Side-chain changes in an antibody Fv designed against an archaeal peptidyl-tRNA hydrolase

The site on this archaeal peptidyl-tRNA hydrolase poses a problem of mixed chemistry. A helix bearing acidic and neutral polar side chains lies beside a partly nonpolar strand, with an arginine on another helix nearby. A binder must cover these surfaces while compensating any polar groups that it takes out of water.

Target sequence: MKQAIVARRDLGMGEGKLAAQVAHASLSAYEDTGRRARTEWKGSGQKKVVLGADSESQLFELADKADTQGVPYAVVRDAGHTELEPGTVTALAVGPGSETLIDRVTGELPLY

Starting Fv: VH: EVQLQQSGTVLARPGASVKMSCEASGYTFTGRKIHWVKQRPGQGLEWIGAINAKYGLISYIQKFKGKAKLTAVTSTTSVYMELSSLTNEDSAVYYCTLGLSEDQRDYWGQGTLVTVSA VL: EIVLTQSPVTLSVTPGDSVSLSCRASRDIKDSLHWFQQTSHESPRLLIKYASTLQSGIPSRFSGSGSGTDFTLSINSVETEDFGMYFCQQIYSGKITFGGGTKLEIK

The two are predicted to dock like this:
């Protein structure tokens, strides 16, 4: 079981901002995940990997792939309390789910 | 239990437009794509496209760009497909589907029959 | 655009025969291929997901194999309810495609 969180490397977010966006994405995708998967992921240590993407279009391509394969996901936008423009897409979380299922979506993306 | 209910049979003339619906019941499907598939009598299945109302994502296969238009109302569980400039080649059954859901089951509507005749 | 080519187009068999249906992809799609059955005037039914995983409720006489570009659906000892259309579907991309189908008919 793992959750993959894809954050926009191209935005140059500071460490605190990145951490907050990753946390928002993780929670939002978890809230859309069924009870069996939630319980299993929590019981196995809530494994997370943070991966990098280089554009908004890359994030939406991955979101589209997750959707087509029936994997829970969430896209996160910045609320506008930072130097980023309001509504800026910052992160995508995929899962939690089995590692095989998550890898079909985020496969060969590099770590952030 | 998820169910997809589609609108009823349509009889249309060439050159007209038709709008059909797909409504999910059993739980809210906002946040998931609804896919549309065409099947002519005795023929195979053709993917038309899909719409995700939550994120505003719409995609079509190239053949159906300009032929099909997918819409949804974000406050409802319904999506719509409009076919324009109808010809007899548009006579088919049109299915909506969620594809494979989180529970690893597939869900399909019952189909909408469209017949185009002069 | 990913093209799926199914063969044969039609397969005529007697109940009890064992058969194999082929699906060939125009590019590497890993294991991202599903098999569907459509009998009579009903919506398609999922048989095999991700090339080889048997869907819950599907008889064990159905099996799938392959990866990359070449995929096979096998039916061991065809039963009368198995006659109908079989389609492969790729889900490797956000745009889905189907093969042209194989008709399994009684000889």
């Amino acid at each position: 079981m793992k959750q993959a969180i894809v954050a926009r490397r191209d935005l140059g977010m500071g460490e605190g901002k990145l951490a907050a966006q990753v946390a928002h994405a993780s929670l939002s995708a978890y809230e859309d995940t069924g009870r069996r998967a939630r319980t299993e992921w929590k019981g196995s240590g809530q494994k997370k990997v943070v991966l990098g993407a280089d554009s908004e279009s890359q994030l939406f391509e991955l979101a589209d792939k997750a959707d087509t394969q029936g994997v829970p996901y969430a896209v996160v936008r910045d609320a506008g309390h930072t130097e980023l423009e309001p509504g800026t897409v910052t992160a995508l979380a995929v899962g939690p789910g089995s590692e095989t299922l998550i890898d079909r979506v985020t496969g060969e993306l590099p770590l952030y | 239990e998820v169910q997809l209910q589609q609108s009823g049979t349509v009889l249309a003339r060439p050159g007209a437009s038709v709008k059909m619906s797909c409504e999910a019941s059993g739980y809210t499907f906002t946040g998931r794509k609804i896919h549309w598939v065409k099947q002519r009598p005795g023929q195979g299945l053709e993917w038309i496209g899909a719409i995700n109302a939550k994120y505003g994502l719409i995609s079509y296969i190239q053949k159906f760009k300009g032929k099909a238009k997918l819409t949804a109302v974000t406050s409802t569980t319904s999506v719509y497909m409009e076919l324009s400039s109808l010809t007899n080649e548009d006579s088919a059954v049109y299915y909506c589907t969620l594809g494979l859901s989180e529970d690893q089951r597939d869900y399909w509507g019952q189909g909408t029959l469209v017949t185009v005749s002069a | 655009e990913i093209v799926l080519t199914q063969s044969p187009v039609t397969l005529s068999v007697t109940p009890g025969d064992s058969v194999s249906l082929s699906c060939r992809a125009s590019r590497d799609i890993k294991d991202s291929l599903h098999w569907f059955q459509q009998t009579s005037h009903e919506s398609p039914r999922l048989l095999i997901k991700y090339a080889s995983t048997l869907q819950s409720g599907i008889p064990s006489r159905f099996s799938g194999s392959g990866s990359g570009t070449d995929f096979t659906l096998s039916i061991n000892s065809v039963e009368t309810e198995d006659f109908g259309m079989y389609f492969c579907q790729q889900i490797y991309s956000g745009k889905i495609t189907f093969g042209g189908g194989t008709k399994l008919e009684i000889k």

All structures and changes in binding described here were computed, and none was measured experimentally. Numbering is sequential along each chain shown. Binder residues are marked heavy-chain or light-chain, and all others belong to the target. Each variant carried one mutation and was compared with the incumbent, the best design up to that point.

(1) Heavy-chain p.Leu57Ile altered a CDR-H2 residue that lay against target Phe60. Predicted affinity was essentially unchanged, and the mutation was not kept. Isoleucine also rested on Phe60, and the backbone of light-chain Gly94 gained a hydrogen bond to Thr68. The aromatic ring apparently accepted either branching pattern in its aliphatic partner.

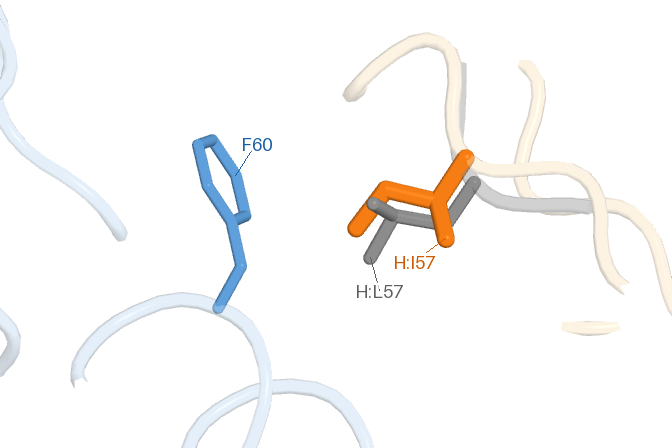
Heavy-chain p.Leu57Ile beside Phe60, with the old side chain in gray, the new one in orange and target residues in blue. The close-ups each come from a single predicted structure, whose polar contacts are dashed; the text goes by what most predictions agree on, which may be fewer bonds.

(2) Light-chain p.Tyr50Glu replaced a CDR-L2 ring that packed against target Arg104. The variant was a poorer predicted binder and was discarded. Glutamate formed a salt bridge with Arg104, but the existing bridge from light-chain Asp31 disappeared. The arginine thus seemed merely to exchange acidic partners while losing its aromatic cover.

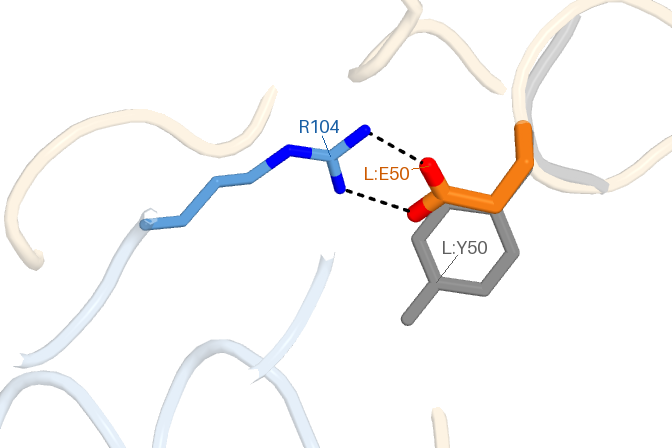
Light-chain p.Tyr50Glu beside Arg104, with the old binder superposed on the new pose.

(3) Light-chain p.Ser32Asp changed a CDR-L1 serine that only grazed target Gln69. Predicted affinity decreased sharply, and serine was retained. The complex could not be modelled with confidence, so no new contacts could be assigned. A larger, charged group next to light-chain Asp31 may have been difficult to accommodate.

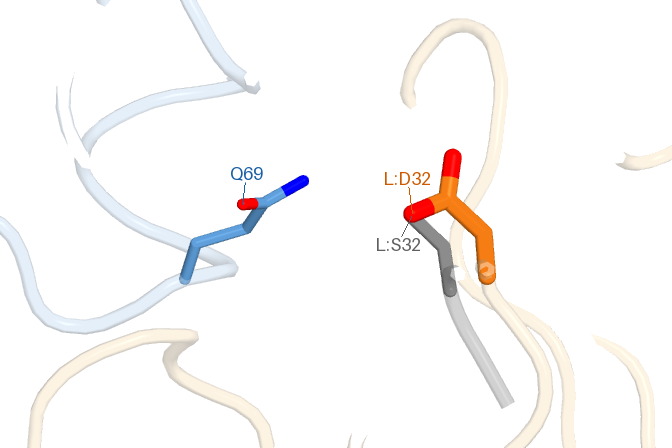
Light-chain p.Ser32Asp beside Gln69, with the variant superposed on the earlier design's pose.

(4) Heavy-chain p.Glu102Leu affected a CDR-H3 residue in marginal contact with target Gly70. This variant was predicted to bind more weakly and was set aside. Leucine packed against Gln69 and formed a main-chain hydrogen bond with Thr68, which heavy-chain Ser101 now also touched. Light-chain Ile91, however, lost its backbone bond to Gln69. The cost may have come from this local rearrangement, rather than from removal of the charge.

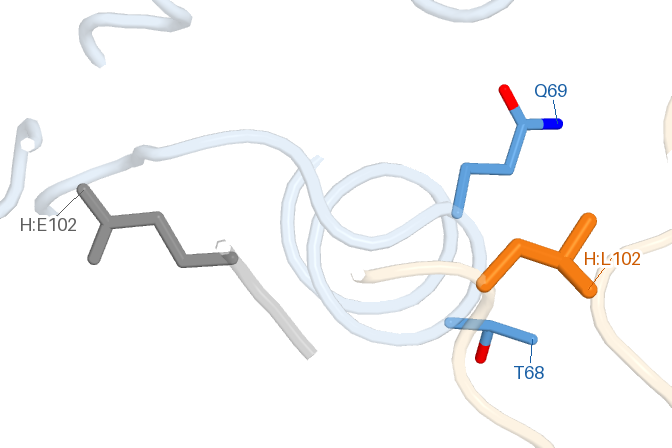
Heavy-chain p.Glu102Leu beside Thr68 and Gln69, with the old binder superposed on the new pose.

(5) Heavy-chain p.Leu57Val shortened the side chain resting on target Phe60. Predicted binding stayed about the same, so leucine remained. Valine still reached the ring. Elsewhere, heavy-chain Arg32 met Asp67 and heavy-chain Glu102 made a main-chain bond with Gly70, while hydrogen bonds from heavy-chain Lys33 to Thr68 and heavy-chain Asn52 to Asp67 were lost. Nonpolar contact with Phe60 appeared to be enough, whatever the exact aliphatic shape.

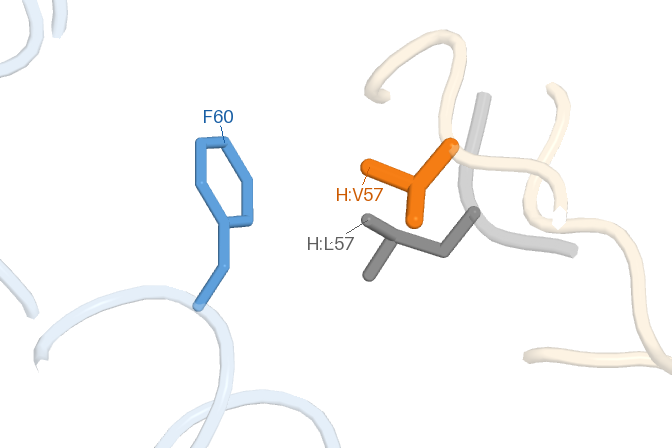
Heavy-chain p.Leu57Val beside Phe60.

(6) Heavy-chain p.Tyr55Phe removed the hydroxyl from a CDR-H2 tyrosine that packed against target Tyr73 and Val75 and hydrogen-bonded to the Val75 backbone. Predicted affinity increased, and the variant became the incumbent. Phenylalanine lay along Tyr73, Ala74 and Val75, and its backbone bonded to Arg77. Hydrogen bonds also appeared from heavy-chain His35 to Asp67 and from the light-chain Ile91 backbone to Thr68, while those from heavy-chain Lys33 to Thr68 and heavy-chain Asn52 to Asp67 vanished. A wholly nonpolar side chain probably settled better on this strand, with no hydroxyl to desolvate and orient.

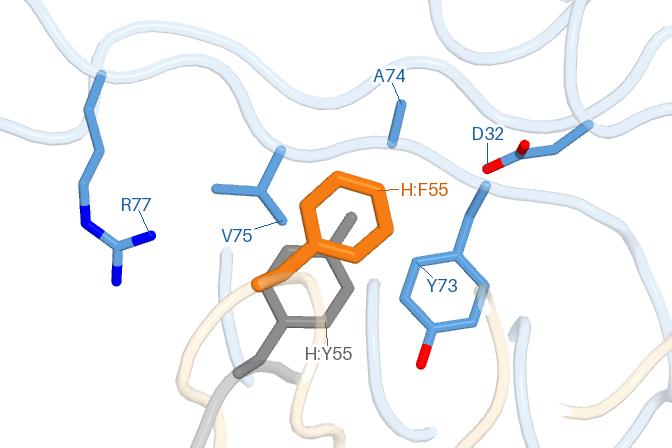
Heavy-chain p.Tyr55Phe with Asp32, Tyr73, Ala74, Val75 and Arg77.

(7) Light-chain p.Ile91Thr changed a CDR-L3 residue that packed against target Thr68 and bonded through its backbone to Thr68 and Gln69. The variant was a better predicted binder, and the mutation was carried forward. Threonine preserved those contacts and added a side-chain hydrogen bond to Gln69. Heavy-chain Leu100 now packed against Gln69 and light-chain Tyr50 against Leu101, although Tyr50 lost its bond to Gln69 and heavy-chain Arg32 its polar contacts with Asp67. Threonine plausibly suited the site because it kept a β-branched shape while offering the glutamine amide a hydroxyl.

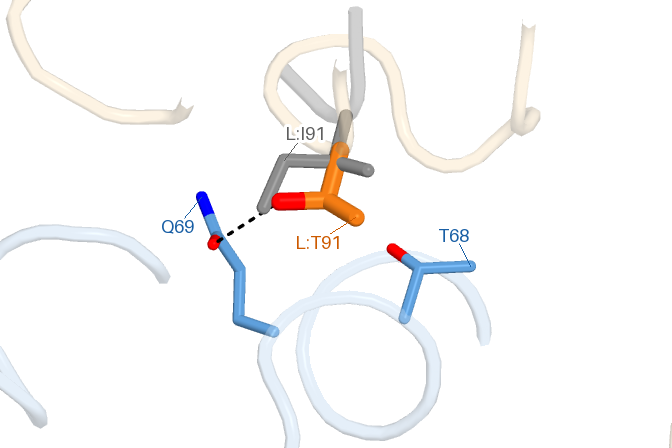
Light-chain p.Ile91Thr beside Thr68 and Gln69.

(8) Heavy-chain p.Glu102Ser trimmed a glutamate that, in the incumbent, only brushed target Ala37 and Gly70. There was no appreciable change in predicted affinity, and the incumbent stood. Serine bonded to the Gly70 backbone through both its main chain and its hydroxyl, and touched Leu101. These bonds may simply have replaced equivalent ones to water.

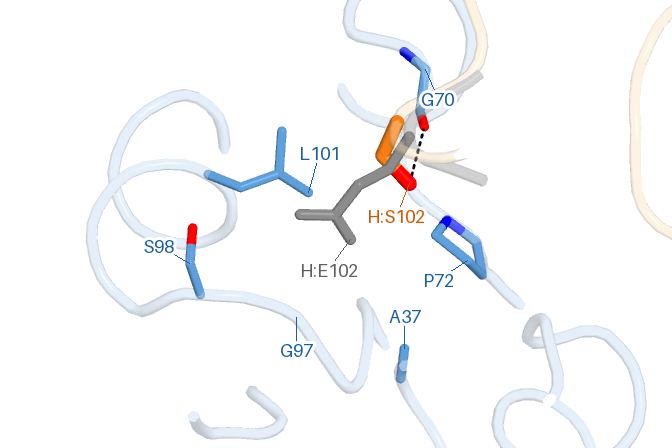
Heavy-chain p.Glu102Ser with Ala37, Gly70, Pro72 and Leu101.

(9) Light-chain p.Gly94Arg added a long cationic side chain where CDR-L3 passed lightly over target Asp64, Lys65 and Thr68. The variant was predicted to bind far more weakly and was dropped. Arginine packed against Glu61, Asp64 and Lys65 and formed a salt bridge with Asp64. Light-chain Thr91 lost its side-chain bond to Gln69, which bonded to light-chain Tyr50 instead. Despite the favorable charge pair, the added bulk probably disturbed the seating of the loop on the helix.

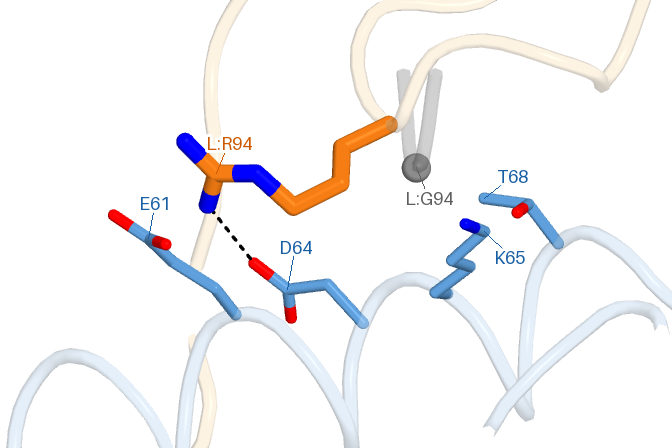
Light-chain p.Gly94Arg with Glu61, Asp64, Lys65 and Thr68.

(10) Light-chain p.Asp31Tyr replaced the CDR-L1 carboxylate that formed a salt bridge with target Arg104. A much poorer predicted binder resulted, and aspartate was kept. Tyrosine scarcely reached the arginine, while light-chain Tyr50 lost contact with Leu101 and light-chain Thr91 lost its side-chain bond to Gln69. The charge pair had probably helped to hold this side of the Fv in place.

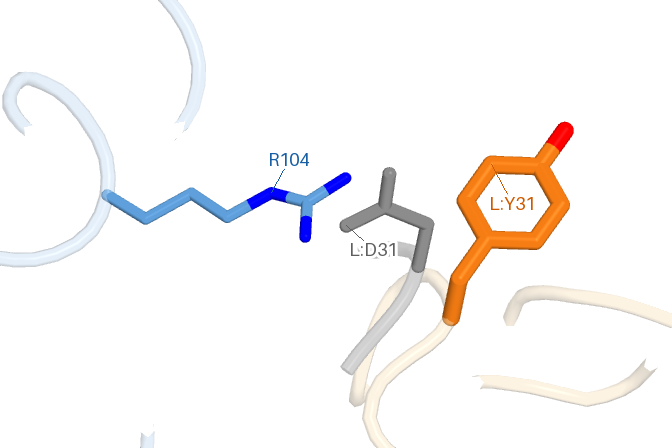
Light-chain p.Asp31Tyr beside Arg104.

(11) Heavy-chain p.Leu100Glu put an acid in place of the CDR-H3 leucine lying against target Gln69. Predicted affinity decreased steeply, and the mutation was rejected. No reliable arrangement of the complex emerged, leaving the cause uncertain. One possibility was that a carboxylate here would be shielded from water without a compensating positive charge.

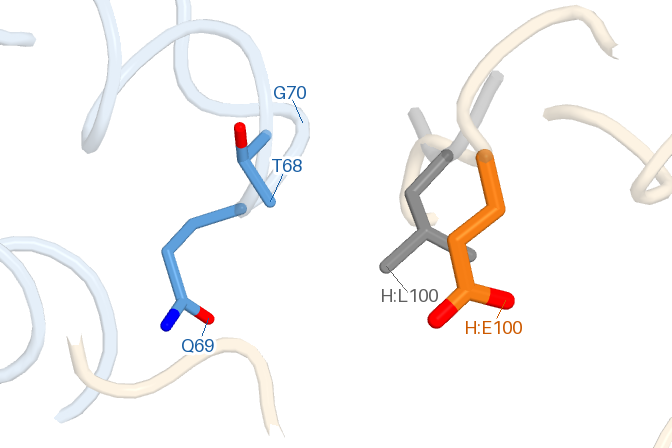
Heavy-chain p.Leu100Glu with Thr68, Gln69 and Gly70.

(12) Heavy-chain p.Lys33Met neutralized a CDR-H1 residue that formed a salt bridge with target Asp64, packed against Asp67 and bonded to Asp67 through its backbone. The variant was predicted to bind more tightly and took over as incumbent. Methionine packed against both aspartates and kept the backbone bond. Heavy-chain Ser59 now hydrogen-bonded to Asp64, and heavy-chain Arg32 to the backbones of Asp67 and Val71, while light-chain Thr91 lost its backbone bond to Thr68. Methionine may have filled the same space without the cost of desolvating an ammonium group, leaving serine to satisfy Asp64.

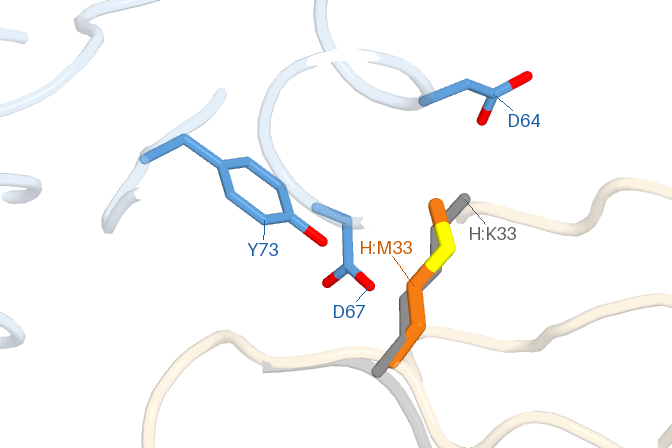
Heavy-chain p.Lys33Met with Asp64, Asp67 and Tyr73.

(13) Heavy-chain p.Phe55Met exchanged the ring lying along target Tyr73, Ala74 and Val75 for a flexible thioether. The variant was a comparable predicted binder, and phenylalanine stayed. Methionine reproduced the packing and the backbone bond to Arg77. This suggested that the strand favored a sizeable nonpolar group, which did not have to be aromatic.

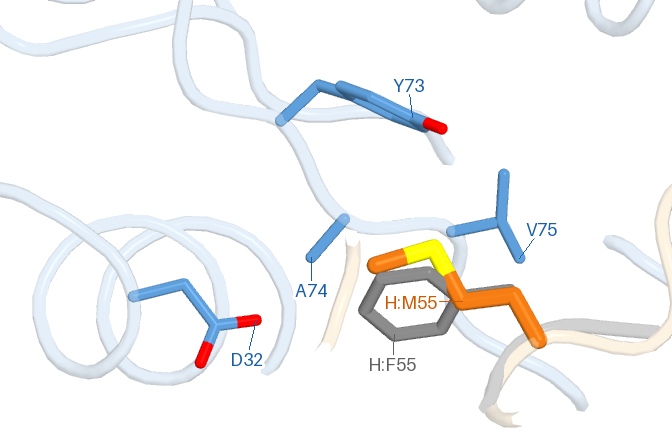
Heavy-chain p.Phe55Met with Asp32, Tyr73, Ala74 and Val75.

(14) Heavy-chain p.Glu102Pro changed a glutamate that by now rested on target Thr33 and Pro72 and bonded to the Gly34 backbone. Predicted affinity held roughly steady, and the mutation was not adopted. Proline packed against Gly70 and Pro72, and light-chain Thr91 lost its backbone bond to Gln69. The glutamate's contacts thus appeared replaceable. Because the same Gln69 bond had been lost in variant 4, its loss alone could not explain that earlier result.

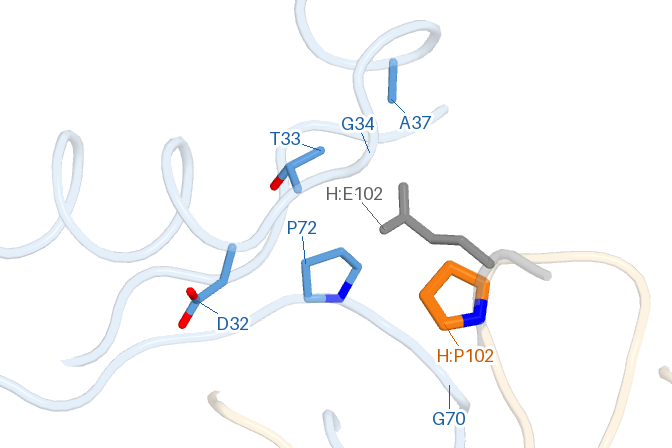
Heavy-chain p.Glu102Pro with Thr33, Gly34, Gly70 and Pro72.

(15) Light-chain p.Gly94Ser placed a small polar side chain where glycine skimmed target Asp64, Lys65 and Thr68. Weaker binding was predicted, so glycine was retained. Serine packed against Asp64 and Lys65, and light-chain Tyr50 gained a bond to Gln69, but heavy-chain Ser59 no longer bonded to Asp64. Even a small side chain may have crowded the helix or restricted a backbone conformation open to glycine.

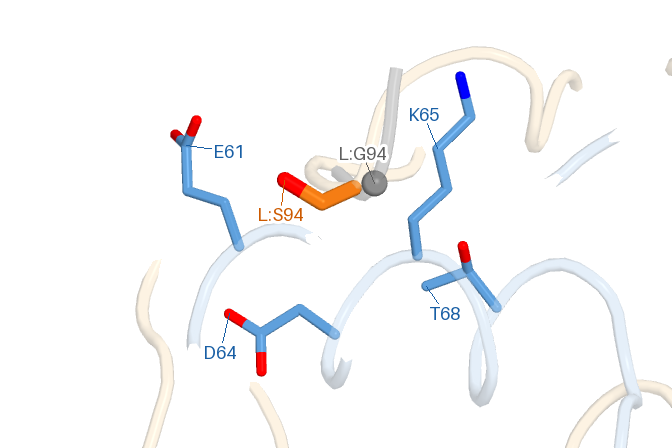
Light-chain p.Gly94Ser with Glu61, Asp64, Lys65 and Thr68.

(16) Light-chain p.Ser32Tyr enlarged a serine that hydrogen-bonded to target Gln69 in the incumbent. Predicted affinity decreased, and the variant was not taken further. Tyrosine packed against Gln69 and Arg104 and bonded to the Arg104 backbone. Light-chain Tyr50 switched its hydrogen bond from the backbone of Gln69 to the side chain, and heavy-chain Arg32 lost contact with Gly70 and Val71. Together with variant 3, this suggested that a small neutral hydroxyl fitted best beside the glutamine.

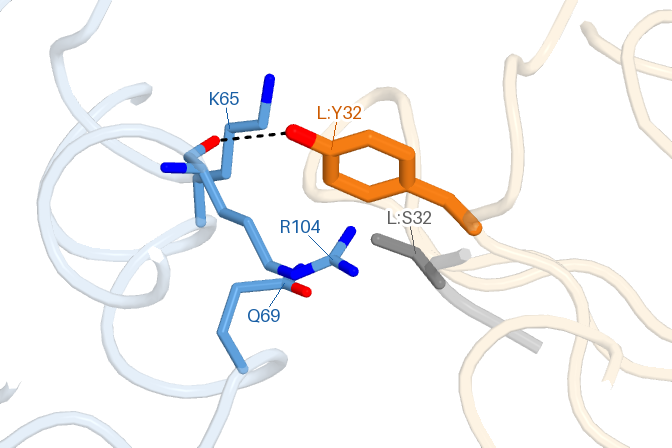
Light-chain p.Ser32Tyr with Lys65, Gln69 and Arg104.

(17) Heavy-chain p.Glu102Tyr substituted an aromatic ring for the glutamate contacting target Thr33, Gly34 and Pro72. The variant was predicted to bind about as tightly as the incumbent, which stayed in place. Tyrosine touched Leu101 and made a main-chain bond with Gly70, while heavy-chain Arg32 lost its bonds to the Asp67 and Val71 backbones. The position seemed broadly tolerant, and the contacts did not establish why leucine alone had fared worse.

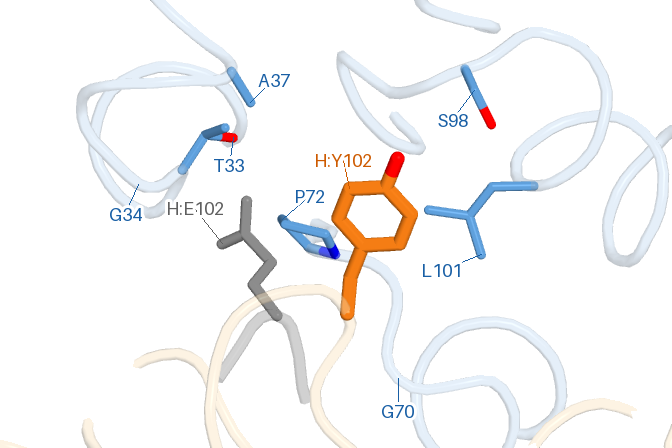
Heavy-chain p.Glu102Tyr with Thr33, Gly34, Gly70, Pro72 and Leu101.

(18) Light-chain p.Gly94Leu introduced a branched nonpolar group where the loop lightly touched target Asp64, Lys65 and Thr68. This was a far poorer predicted binder, and it was discarded. Leucine packed against Glu61, Asp64 and Lys65, and light-chain Tyr50 gained a bond to Gln69. Heavy-chain Ser59 lost Asp64, and heavy-chain Arg32 lost Gly70 and Val71. Since arginine and leucine both cost more than serine, size was the likeliest common cause.

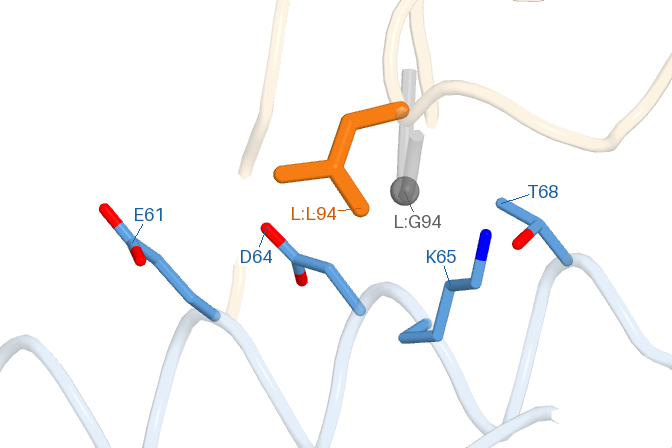
Light-chain p.Gly94Leu with Glu61, Asp64, Lys65 and Thr68.

The best design overall was variant 12, which combined heavy-chain p.Tyr55Phe and p.Lys33Met with light-chain p.Ile91Thr. It was predicted to bind far more tightly than the starting Fv, and its interface was modelled with confidence.

Final Fv: VH: EVQLQQSGTVLARPGASVKMSCEASGYTFTGRMIHWVKQRPGQGLEWIGAINAKFGLISYIQKFKGKAKLTAVTSTTSVYMELSSLTNEDSAVYYCTLGLSEDQRDYWGQGTLVTVSA VL: EIVLTQSPVTLSVTPGDSVSLSCRASRDIKDSLHWFQQTSHESPRLLIKYASTLQSGIPSRFSGSGSGTDFTLSINSVETEDFGMYFCQQTYSGKITFGGGTKLEIK

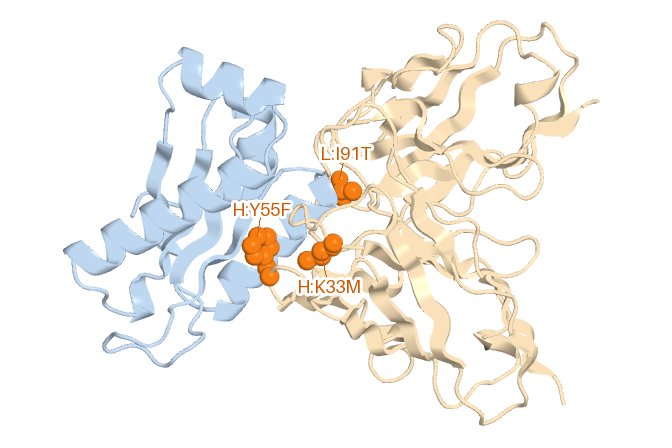
The whole final complex, with the target in pale blue, the binder in pale orange and the side chains that differ from the start as orange spheres.

On the target's nonpolar surface, the predictions favored phenylalanine or methionine at heavy-chain 55 against Tyr73 to Val75, and leucine, isoleucine or valine at heavy-chain 57 against Phe60. Along the helix they favored neutral methionine at heavy-chain 33 over Asp64 and Asp67, with heavy-chain Ser59 and His35 supplying hydrogen bonds to those acids. Gln69 was best served by small hydroxyl side chains, light-chain Ser32 and Thr91, together with packing from heavy-chain Leu100. Arg104 was best matched by the charge of light-chain Asp31 and the ring of light-chain Tyr50. Heavy-chain 102 accepted glutamate, serine, proline or tyrosine, although not leucine.

The predictions disfavored every side chain tried in place of light-chain Gly94, especially the large ones, as well as a bulky ring at light-chain 32 and loss of the acid at light-chain 31. New carboxylates at light-chain 32, light-chain 50 or heavy-chain 100 also lowered predicted affinity. Overall, they favored replacements of similar size that adjusted polarity to the facing surface, whereas added bulk or a new salt bridge brought no predicted gain.